The starting design is a 65-residue, three-helix minibinder set against a DUF1934 domain-containing protein from Lachnospiraceae.

Target: MTKEVIITLRGIQFGSAEDSAQPVEIVTPGEYYYKNGQHYLIFEESTEGFREVTHNLYKFTEDRLMVHKKGLIDTEMIFEKGKKTISAYHTPFGRMDMNIAATDFCLKVSENQLDYRVDYALNMGEGFAADCQVNFNVKSRDWWYMKEL

Starting binder: MPREVVEFLAEFAFNTSSNPTERRLRRLIKALKEEKEKRGGNDKMIDIAIKFLEMLLRELEEASQ

The two are predicted to dock like this:
């Protein structure tokens, strides 16, 4: 995997709201690192209709994901296979805790491509827990251009 | 916290790939206000969620001008 990469992010797969009939897919450039058994992604997100950019750091392994977002969204999300974790949603009006129960991880790595999936349940206090899935794909930037030809 | 609100916040918090629309935000805010009334108005997380979604709605409304 090269340092410069193209990242494809797919949104929620389960329990989607009425207006969210299909996963939203975002394709964005970013940076990739691998050090001491940990994978790292660094990228920025722009959200249509909002001026503020979100800066992302992802750190992950076969059974753990940490997501740190700052900007339009300020979050720290922790996913550990088979464990309940507490993650944070920070707003100007206060902190909202997210309880996350990650159930399954899938990591596939090749020379120029990485695929990652996390299945989890999320709740925000009493009541309903949302069933969620996040997928992302990472391709080496030069390899991605060659596949386009 | 109403189901559709938890689903939205989960989508938006992990990945901004969710597509918040003015219509969706208005529906979520309405659901939160109704839940607040059912609980007698004493839920801090619901209050934070209402204020946050109202902020997002205002930003979208301003961007559409």
């Amino acid at each position: 995997m090269t340092k410069e990469v193209i990242i494809t992010l797919r949104g929620i797969q389960f329990g989607s709201a009425e207006d969210s009939a299909q996963p939203v897919e975002i394709v964005t450039p970013g940076e990739y690192y691998y050090k001491n058994g940990q994978h790292y992604l660094i990228f920025e997100e722009s959200t249509e209709g909002f001026r503020e950019v979100t800066h992302n750091l992802y750190k992950f392994t076969e059974d753990r994901l940490m997501v740190h977002k700052k900007g339009l969204i300020d979050t720290e999300m922790i996913f550990e296979k088979g464990k309940k974790t507490i993650s944070a949603y920070h707003t100007p009006f206060g902190r909202m805790d997210m309880n996350i129960a990650a159930t399954d991880f899938c990591l596939k790595v090749s020379e120029n491509q990485l695929d990652y999936r996390v299945d989890y349940a999320l709740n925000m206090g009493e009541g309903f827990a949302a069933d969620c899935q996040v997928n992302f794909n990472v391709k080496s930037r030069d390899w991605w251009y060659m596949k386009e030809l | 916290m109403p189901r559709e609100v938890v689903e939205f916040l989960a989508e938006f918090a992990f990945n901004t790939s969710s597509n918040p629309t003015e219509r969706r935000l208005r529906r979520l805010i309405k659901a939160l206000k109704e839940e607040k009334e059912k609980r007698g108005g004493n839920d801090k997380m619901i209050d934070i969620a209402i204020k946050f979604l109202e902020m997002l709605l205002r930003e979208l409304e301003e961007a559409s001008q």

Helix 1 lies against the target's strands, with binder Phe14 among target Leu65, Val67, Met77, Phe79 and Val134. In the following loop, binder Thr16 hydrogen-bonds to target Glu45 and Thr47. Helix 3 runs from target Met96 and Phe93 to Phe50, while helix 2 stays largely clear.

All structures and outcomes here are computed, and none has been measured. Each variant is built on and compared with the best design so far, called the reference. Every swap is in the binder.

## Variant 1

The swaps are valine 6 to glutamate, glutamate 11 to methionine, phenylalanine 14 to methionine and arginine 23 to lysine. The calculation disfavors them. The binder shifts, and its residues 3 and 6 leave target Phe128. Binder Met14 still reaches target Val67, Met77, Phe79 and Val134, but a flexible chain may fill this hydrophobic pocket less well than a ring.

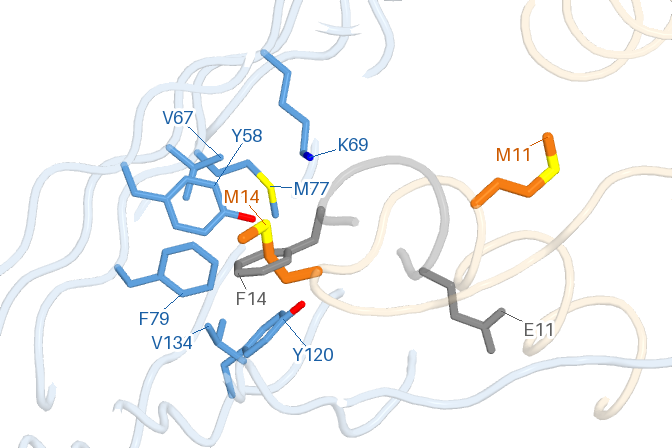
Phenylalanine 14 to methionine and glutamate 11 to methionine near target Val67, Met77 and Phe79, with old side chains gray, new ones orange and target residues blue. The close-ups each come from a single predicted structure, whose polar contacts are dashed; the discussion ignores those that don't recur across predictions.

## Variant 2

Changing asparagine 15 to glutamate, serine 18 to proline, phenylalanine 52 to leucine and leucine 60 to methionine is disfavored. Binder Leu52 keeps target Thr91 but trades Tyr89 for Ile73, giving up an aromatic pairing. Binder Glu15 puts a negative charge near target Glu45, another possible cost.

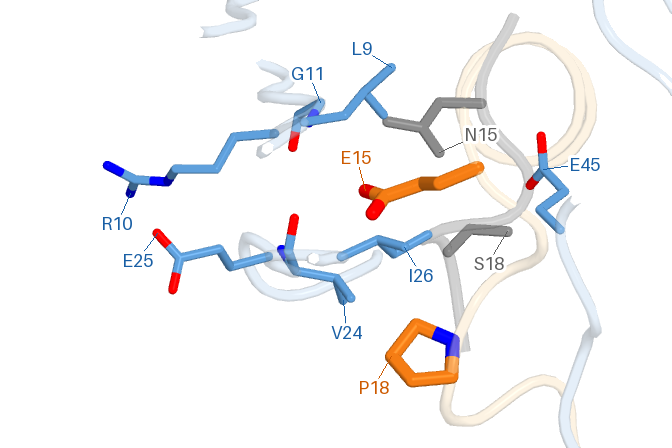
Asparagine 15 to glutamate and serine 18 to proline, with target Val24, Ile26 and Glu45.

## Variant 3

Arginine 23 to asparagine, leucine 56 to tyrosine and leucine 60 to methionine are together disfavored by the calculation. Binder Tyr56 meets target Phe50 as the leucine does, but binder Met60 lets go of target Gly49 and Phe50, perhaps loosening the end of helix 3.

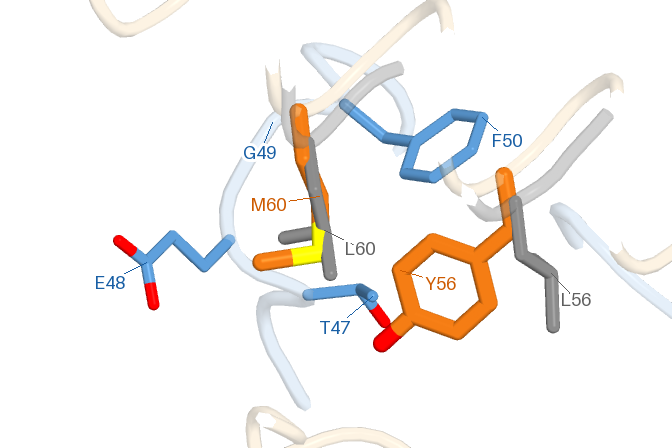
Leucine 56 to tyrosine and leucine 60 to methionine, with target Gly49 and Phe50.

## Variant 4

This variant takes phenylalanine 12 to tyrosine, asparagine 15 to tyrosine, serine 17 to leucine and phenylalanine 52 to glutamine. It is strongly disfavored, and the binder cannot be placed reliably. Both replaced rings have hydrophobic contacts in the reference, so the added polarity is a plausible cause.

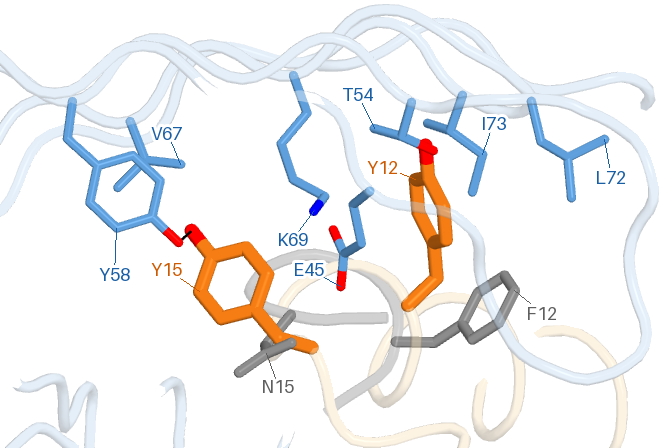
Phenylalanine 12 and asparagine 15 to tyrosine, with target Glu45, Lys69, Leu72 and Ile73.

## Variant 5

With valine 6 to lysine, glutamate 11 to arginine, phenylalanine 12 to tyrosine and lysine 51 to arginine, the design is heavily disfavored. Binder Lys6 and Arg11 gain hydrogen bonds to the target backbone, evidently without compensating. Binder Tyr12 trades target Leu72 for Tyr89, and binder Thr16 loses target Thr47 and Ile73.

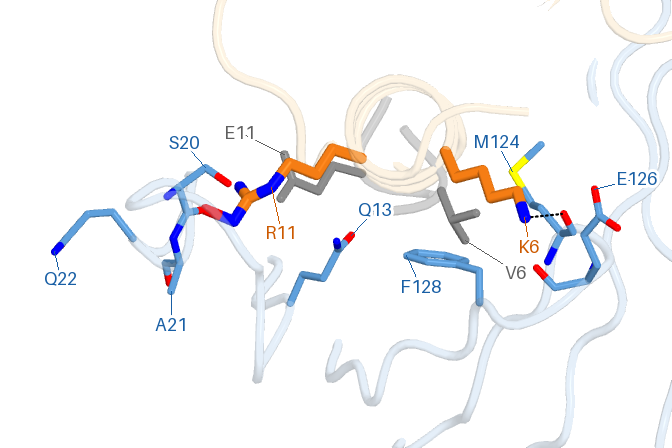
Valine 6 to lysine and glutamate 11 to arginine, with target Ser20, Met124, Glu126 and Phe128.

## Variant 6

Alanine 10 to methionine, glutamate 11 to aspartate, phenylalanine 12 to leucine and alanine 63 to glycine make a disfavored set. Binder Met10 reaches much further than alanine, meeting target Ile12, Met77, Met98 and Tyr120 among others. Meanwhile binder Leu12 loses target Leu72 and binder Phe52 loses target Tyr89. The contacts do not single out a cause.

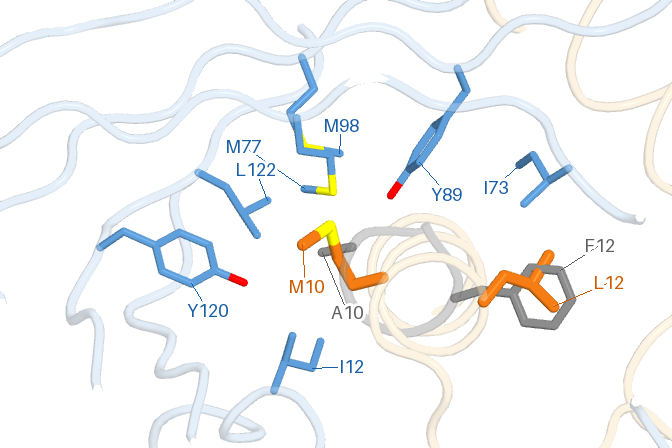
Alanine 10 to methionine and phenylalanine 12 to leucine, with target Ile73, Met77, Tyr89 and Tyr120.

## Variant 7

Here the swaps are arginine 3 to glutamate, glutamate 11 to methionine, arginine 24 to methionine and leucine 60 to tyrosine. The calculation strongly disfavors the result. In a shifted pose, binder residue 3 moves from target Phe128 to Ala130, and binder Tyr60 only grazes target Phe50. Both ends of the interface may therefore be less secure.

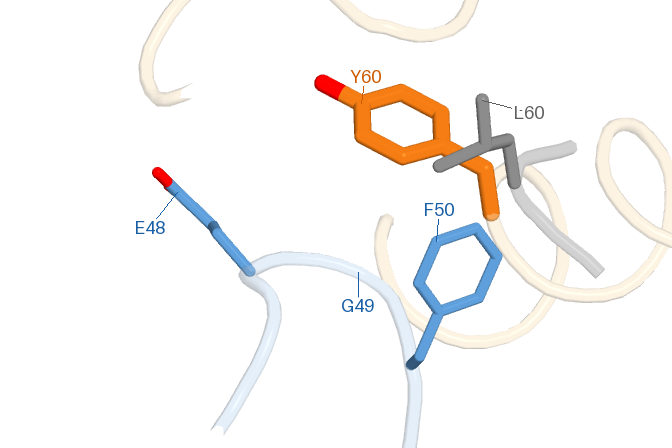
Leucine 60 to tyrosine, with target Glu48, Gly49 and Phe50.

## Variant 8

Phenylalanine 12 to leucine, alanine 13 to leucine, arginine 39 to proline and lysine 51 to arginine leave the calculation about indifferent, and the reference stays. Binder Leu13 adds hydrophobic contact with target Met77 and Met98, possibly offsetting the loss of target Leu72 by binder Leu12. Binder Arg51 rests on target Phe93 as lysine does.

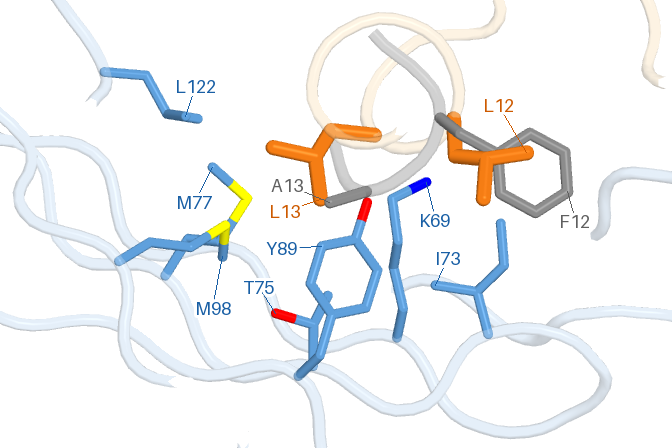
Alanine 13 and phenylalanine 12 to leucine, with target Ile73, Met77, Tyr89 and Met98.

## Variant 9

Swapping arginine 3 to valine, phenylalanine 14 to tyrosine and phenylalanine 52 to asparagine is strongly disfavored. No dependable pose emerges. A hydroxyl in the hydrophobic pocket, or a small amide replacing the ring beside target Tyr89, could each be costly.

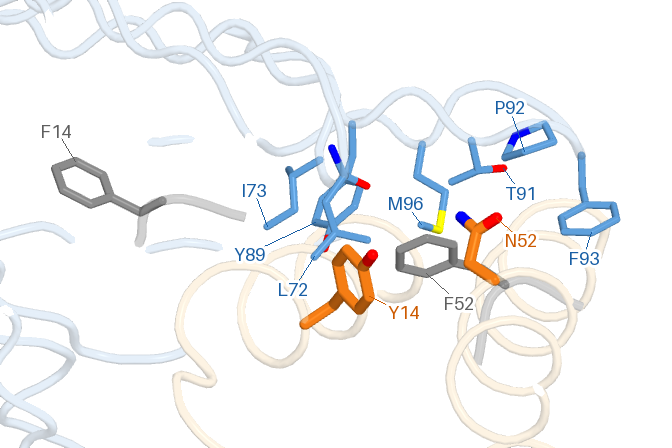
Phenylalanine 14 to tyrosine and phenylalanine 52 to asparagine, laid onto the reference pose, with target Tyr89, Thr91 and Phe93.

## Variant 10

The combination of alanine 13 to lysine, phenylalanine 14 to tyrosine, serine 17 to threonine and leucine 60 to methionine is heavily disfavored. Binder Tyr14 remains in the pocket but loses target Leu65, Val67 and the backbone hydrogen bond to target Lys69. Binder Lys13 lies against target Met77 and Met98. Burying polar groups here is probably expensive.

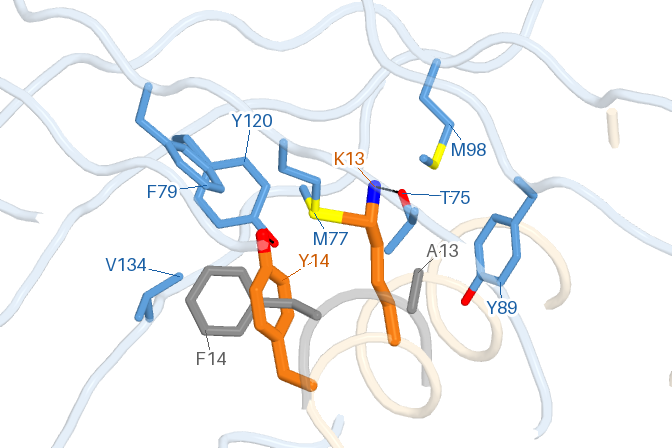
Phenylalanine 14 to tyrosine and alanine 13 to lysine, with target Met77, Phe79, Met98 and Val134.

## Variant 11

This variant carries arginine 3 to alanine, phenylalanine 12 to tyrosine, lysine 51 to alanine and phenylalanine 52 to tyrosine. It is strongly disfavored, and its placement is uncertain. The alanines remove long chains that cover target Phe128 and Phe93 in the reference, but their effect cannot be separated from that of the tyrosines.

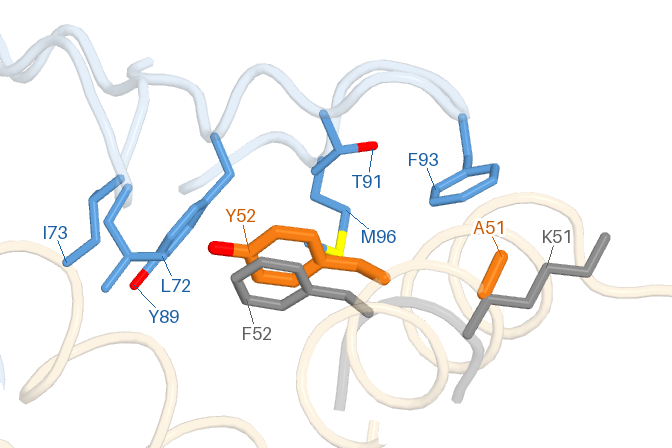
Phenylalanine 52 to tyrosine and lysine 51 to alanine, with target Tyr89, Thr91 and Phe93.

## Variant 12

Valine 6 to serine, glutamate 11 to isoleucine, alanine 13 to glutamine and serine 18 to lysine are heavily disfavored as a group. The prediction settles on no trustworthy pose. Binder Ser6 and Gln13 may be too polar for sites facing target Phe128 and Tyr89.

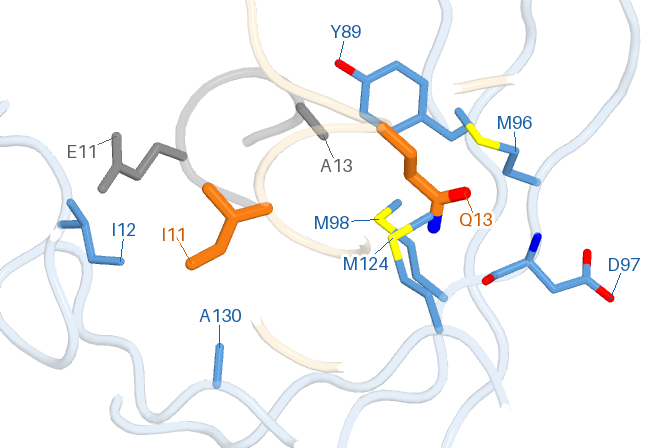
Alanine 13 to glutamine and glutamate 11 to isoleucine, laid onto the reference pose, with target Ile12, Tyr89 and Met98.

## Variant 13

The swaps are threonine 16 to glutamine, phenylalanine 52 to tyrosine and glutamate 59 to arginine. The calculation favors this variant, which becomes the reference.

The pose shifts, and binder Gln16 leaves target Glu45 and Thr47 to touch Gly11 and hydrogen-bond to the Gln133 backbone. Binder Tyr52 keeps target Tyr89 and Thr91. Binder Arg59 stays on target Phe50 and forms a salt bridge with target Glu52, which the old glutamate would tend to repel. That charge match is a plausible benefit, though it is not tested alone. Tyr52 also appears in variant 11, so its companions evidently matter.

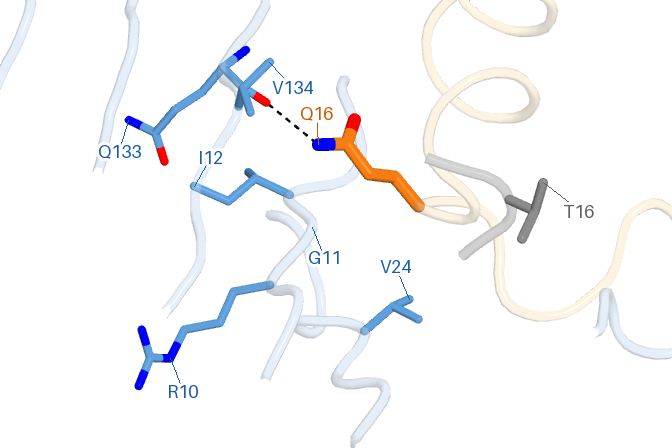
Threonine 16 to glutamine, with the old binder laid onto the new pose, beside target Gly11 and Gln133.

## Variant 14

Leucine 9 to tyrosine, glutamine 16 to phenylalanine and lysine 51 to isoleucine are strongly disfavored by the calculation. Binder Phe16 cannot make glutamine's side-chain hydrogen bond and scarcely meets the target. Binder Tyr9 keeps target Tyr89, Met96 and Met124, although its hydroxyl may suit the methionines poorly.

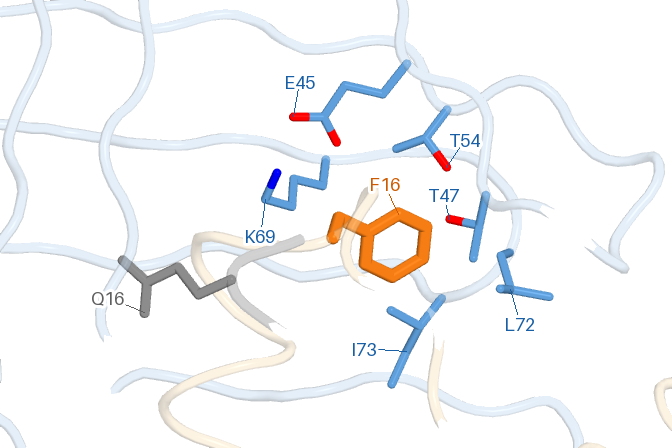
Glutamine 16 to phenylalanine, with the old binder laid onto the new pose, beside target Glu45, Thr47 and Lys69.

## Variant 15

Changing leucine 9 to alanine, glutamate 11 to tryptophan and lysine 51 to glutamine yields a heavily disfavored design. The binder shifts, and its Ala9 touches target Met98 in place of Tyr89, Met96 and Met124, suggesting that this site needs bulk. Binder Trp11 finds no lasting partner.

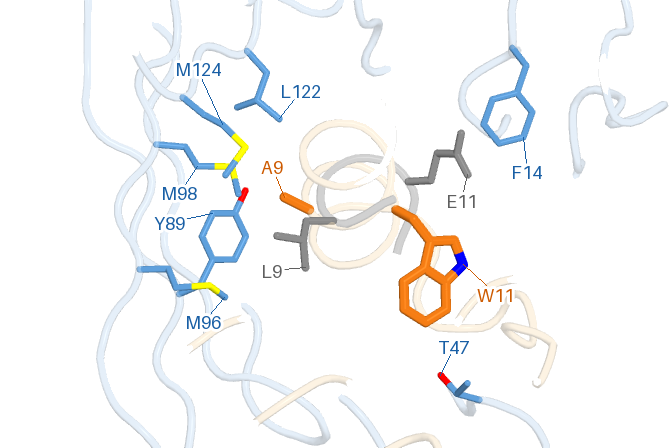
Leucine 9 to alanine and glutamate 11 to tryptophan, with target Phe14, Tyr89, Met96 and Met124.

## Variant 16

This variant takes methionine 1 to histidine, glutamate 7 to tyrosine, phenylalanine 12 to lysine and isoleucine 48 to leucine. The calculation strongly disfavors it and gives no reliable pose. One likely liability is binder Lys12, a charge replacing a ring that meets target Thr47, Phe50, Leu72 and Ile73.

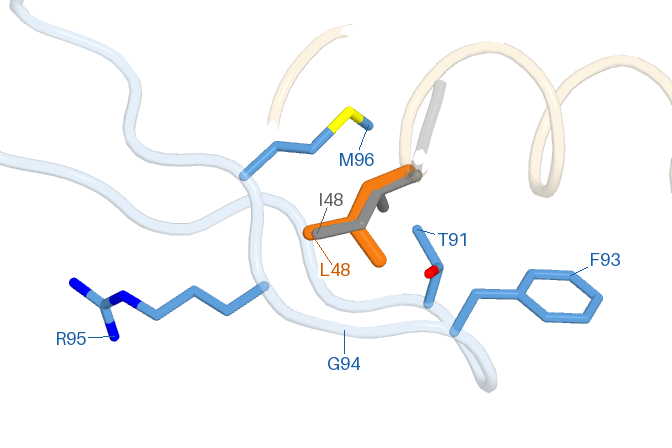
Isoleucine 48 to leucine, laid onto the reference pose, with target Phe93, Gly94 and Met96.

## Variant 17

Glutamate 7 to phenylalanine, glutamate 11 to methionine, phenylalanine 12 to methionine and lysine 51 to leucine are also heavily disfavored. Every new side chain is hydrophobic, yet the binder's position is unresolved, leaving no contacts to explain the result.

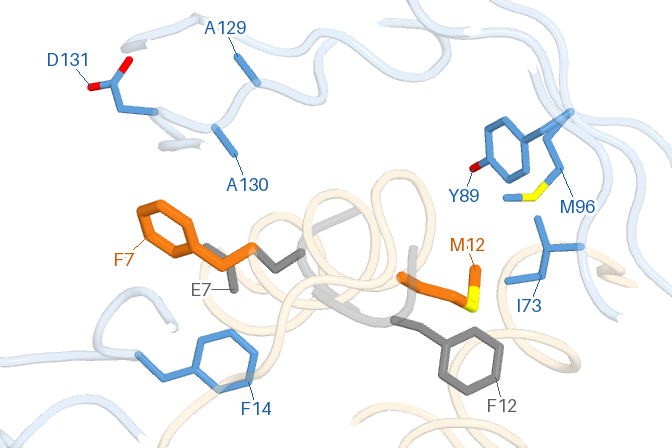
Phenylalanine 12 to methionine and glutamate 7 to phenylalanine, with target Phe14, Ile73 and Ala130.

## Variant 18

The swaps are leucine 9 to phenylalanine, glutamate 11 to tyrosine, asparagine 19 to methionine and lysine 36 to arginine. This set is favored by the calculation and becomes the reference.

In a shifted pose, binder Phe9 keeps leucine's partners, adds target Ile73 and hydrogen-bonds through its backbone to target Tyr89. It offers the bulk that alanine lacks without tyrosine's hydroxyl, which may explain the contrast with variants 14 and 15. Binder Tyr11 lies on target Phe14, and binder Met19 meets target Phe50 as binder Phe12 leaves it. Binder Met1 pairs with the backbone of target Glu126 and Phe128, while binder Arg36 stays clear. The gain belongs to the set as a whole.

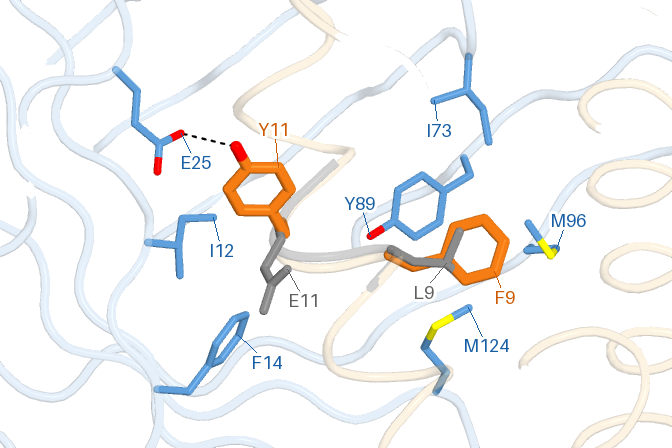
Leucine 9 to phenylalanine and glutamate 11 to tyrosine, with target Phe14, Ile73, Tyr89 and Met96.

## Variant 19

Proline 20 to leucine, aspartate 47 to glutamate and arginine 58 to glutamate are neither clearly favored nor disfavored, and are not kept. Binder Leu20 gains target Phe50, perhaps balancing the loss of binder Met1's backbone pairing. Neither new glutamate holds a target contact.

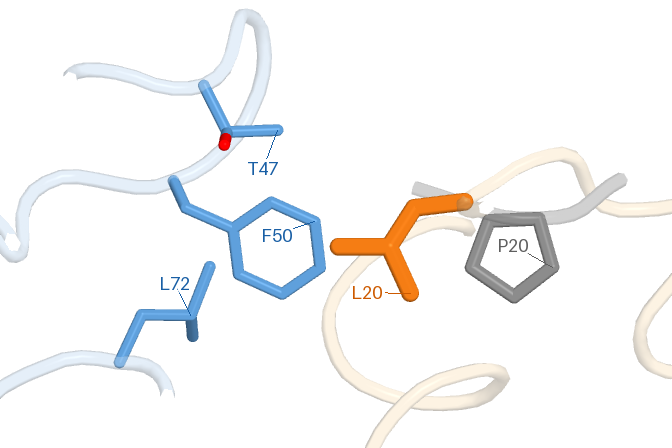
Proline 20 to leucine, with target Thr47, Phe50 and Leu72.

## The resulting design

The best design overall is variant 18, which retains the swaps of variant 13. The calculation favors it over the start and predicts its interface with confidence.

Final binder: MPREVVEFFAYFAFNQSSMPTERRLRRLIKALKEEREKRGGNDKMIDIAIKYLEMLLRRLEEASQ

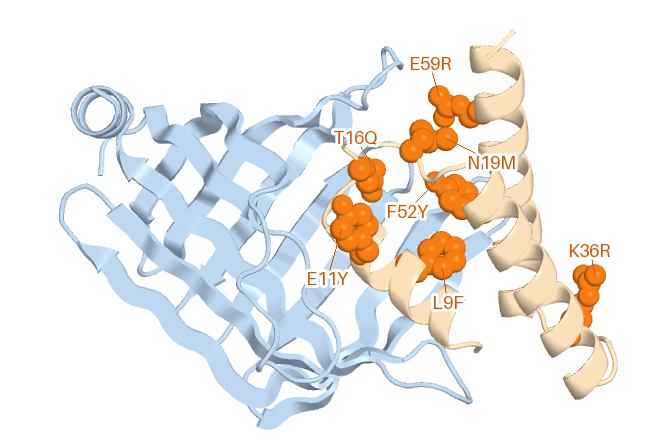
The whole final complex, with the target pale blue, the binder pale orange and side chains that differ from the start as orange spheres.

## What the target wants

Because the swaps always come in groups, these preferences are inferences. The predictions favor a hydrophobic face on helix 1: binder Phe14 in the pocket of target Val67, Met77, Phe79 and Val134, binder Phe9 against target Tyr89, Met96 and Met124, and binder Phe12 on target Leu72 and Ile73. Leucine can be tolerated at binder position 12, at least alongside leucine at 13. Binder Tyr11 and Met19 cover the target's Phe14 and Phe50, respectively.

Binder position 16 appears to need a polar side chain, and in the final model its glutamine hydrogen-bonds to target Thr54 and the backbone of Leu72 and Ile73. On helix 3, the predictions favor binder Ile48 and a long basic residue at 51 over target Phe93, an aromatic ring at 52 beside target Thr91, arginine at 59 opposite target Glu52, and leucine at 60 on target Phe50.

The calculation disfavors designs with tyrosine at binder position 9, 12 or 14, lysine at 12 or 13, glutamine at 13, alanine at 9, or an amide at 52. Extra hydrophobic bulk or extra contacts alone do not ensure better predicted binding.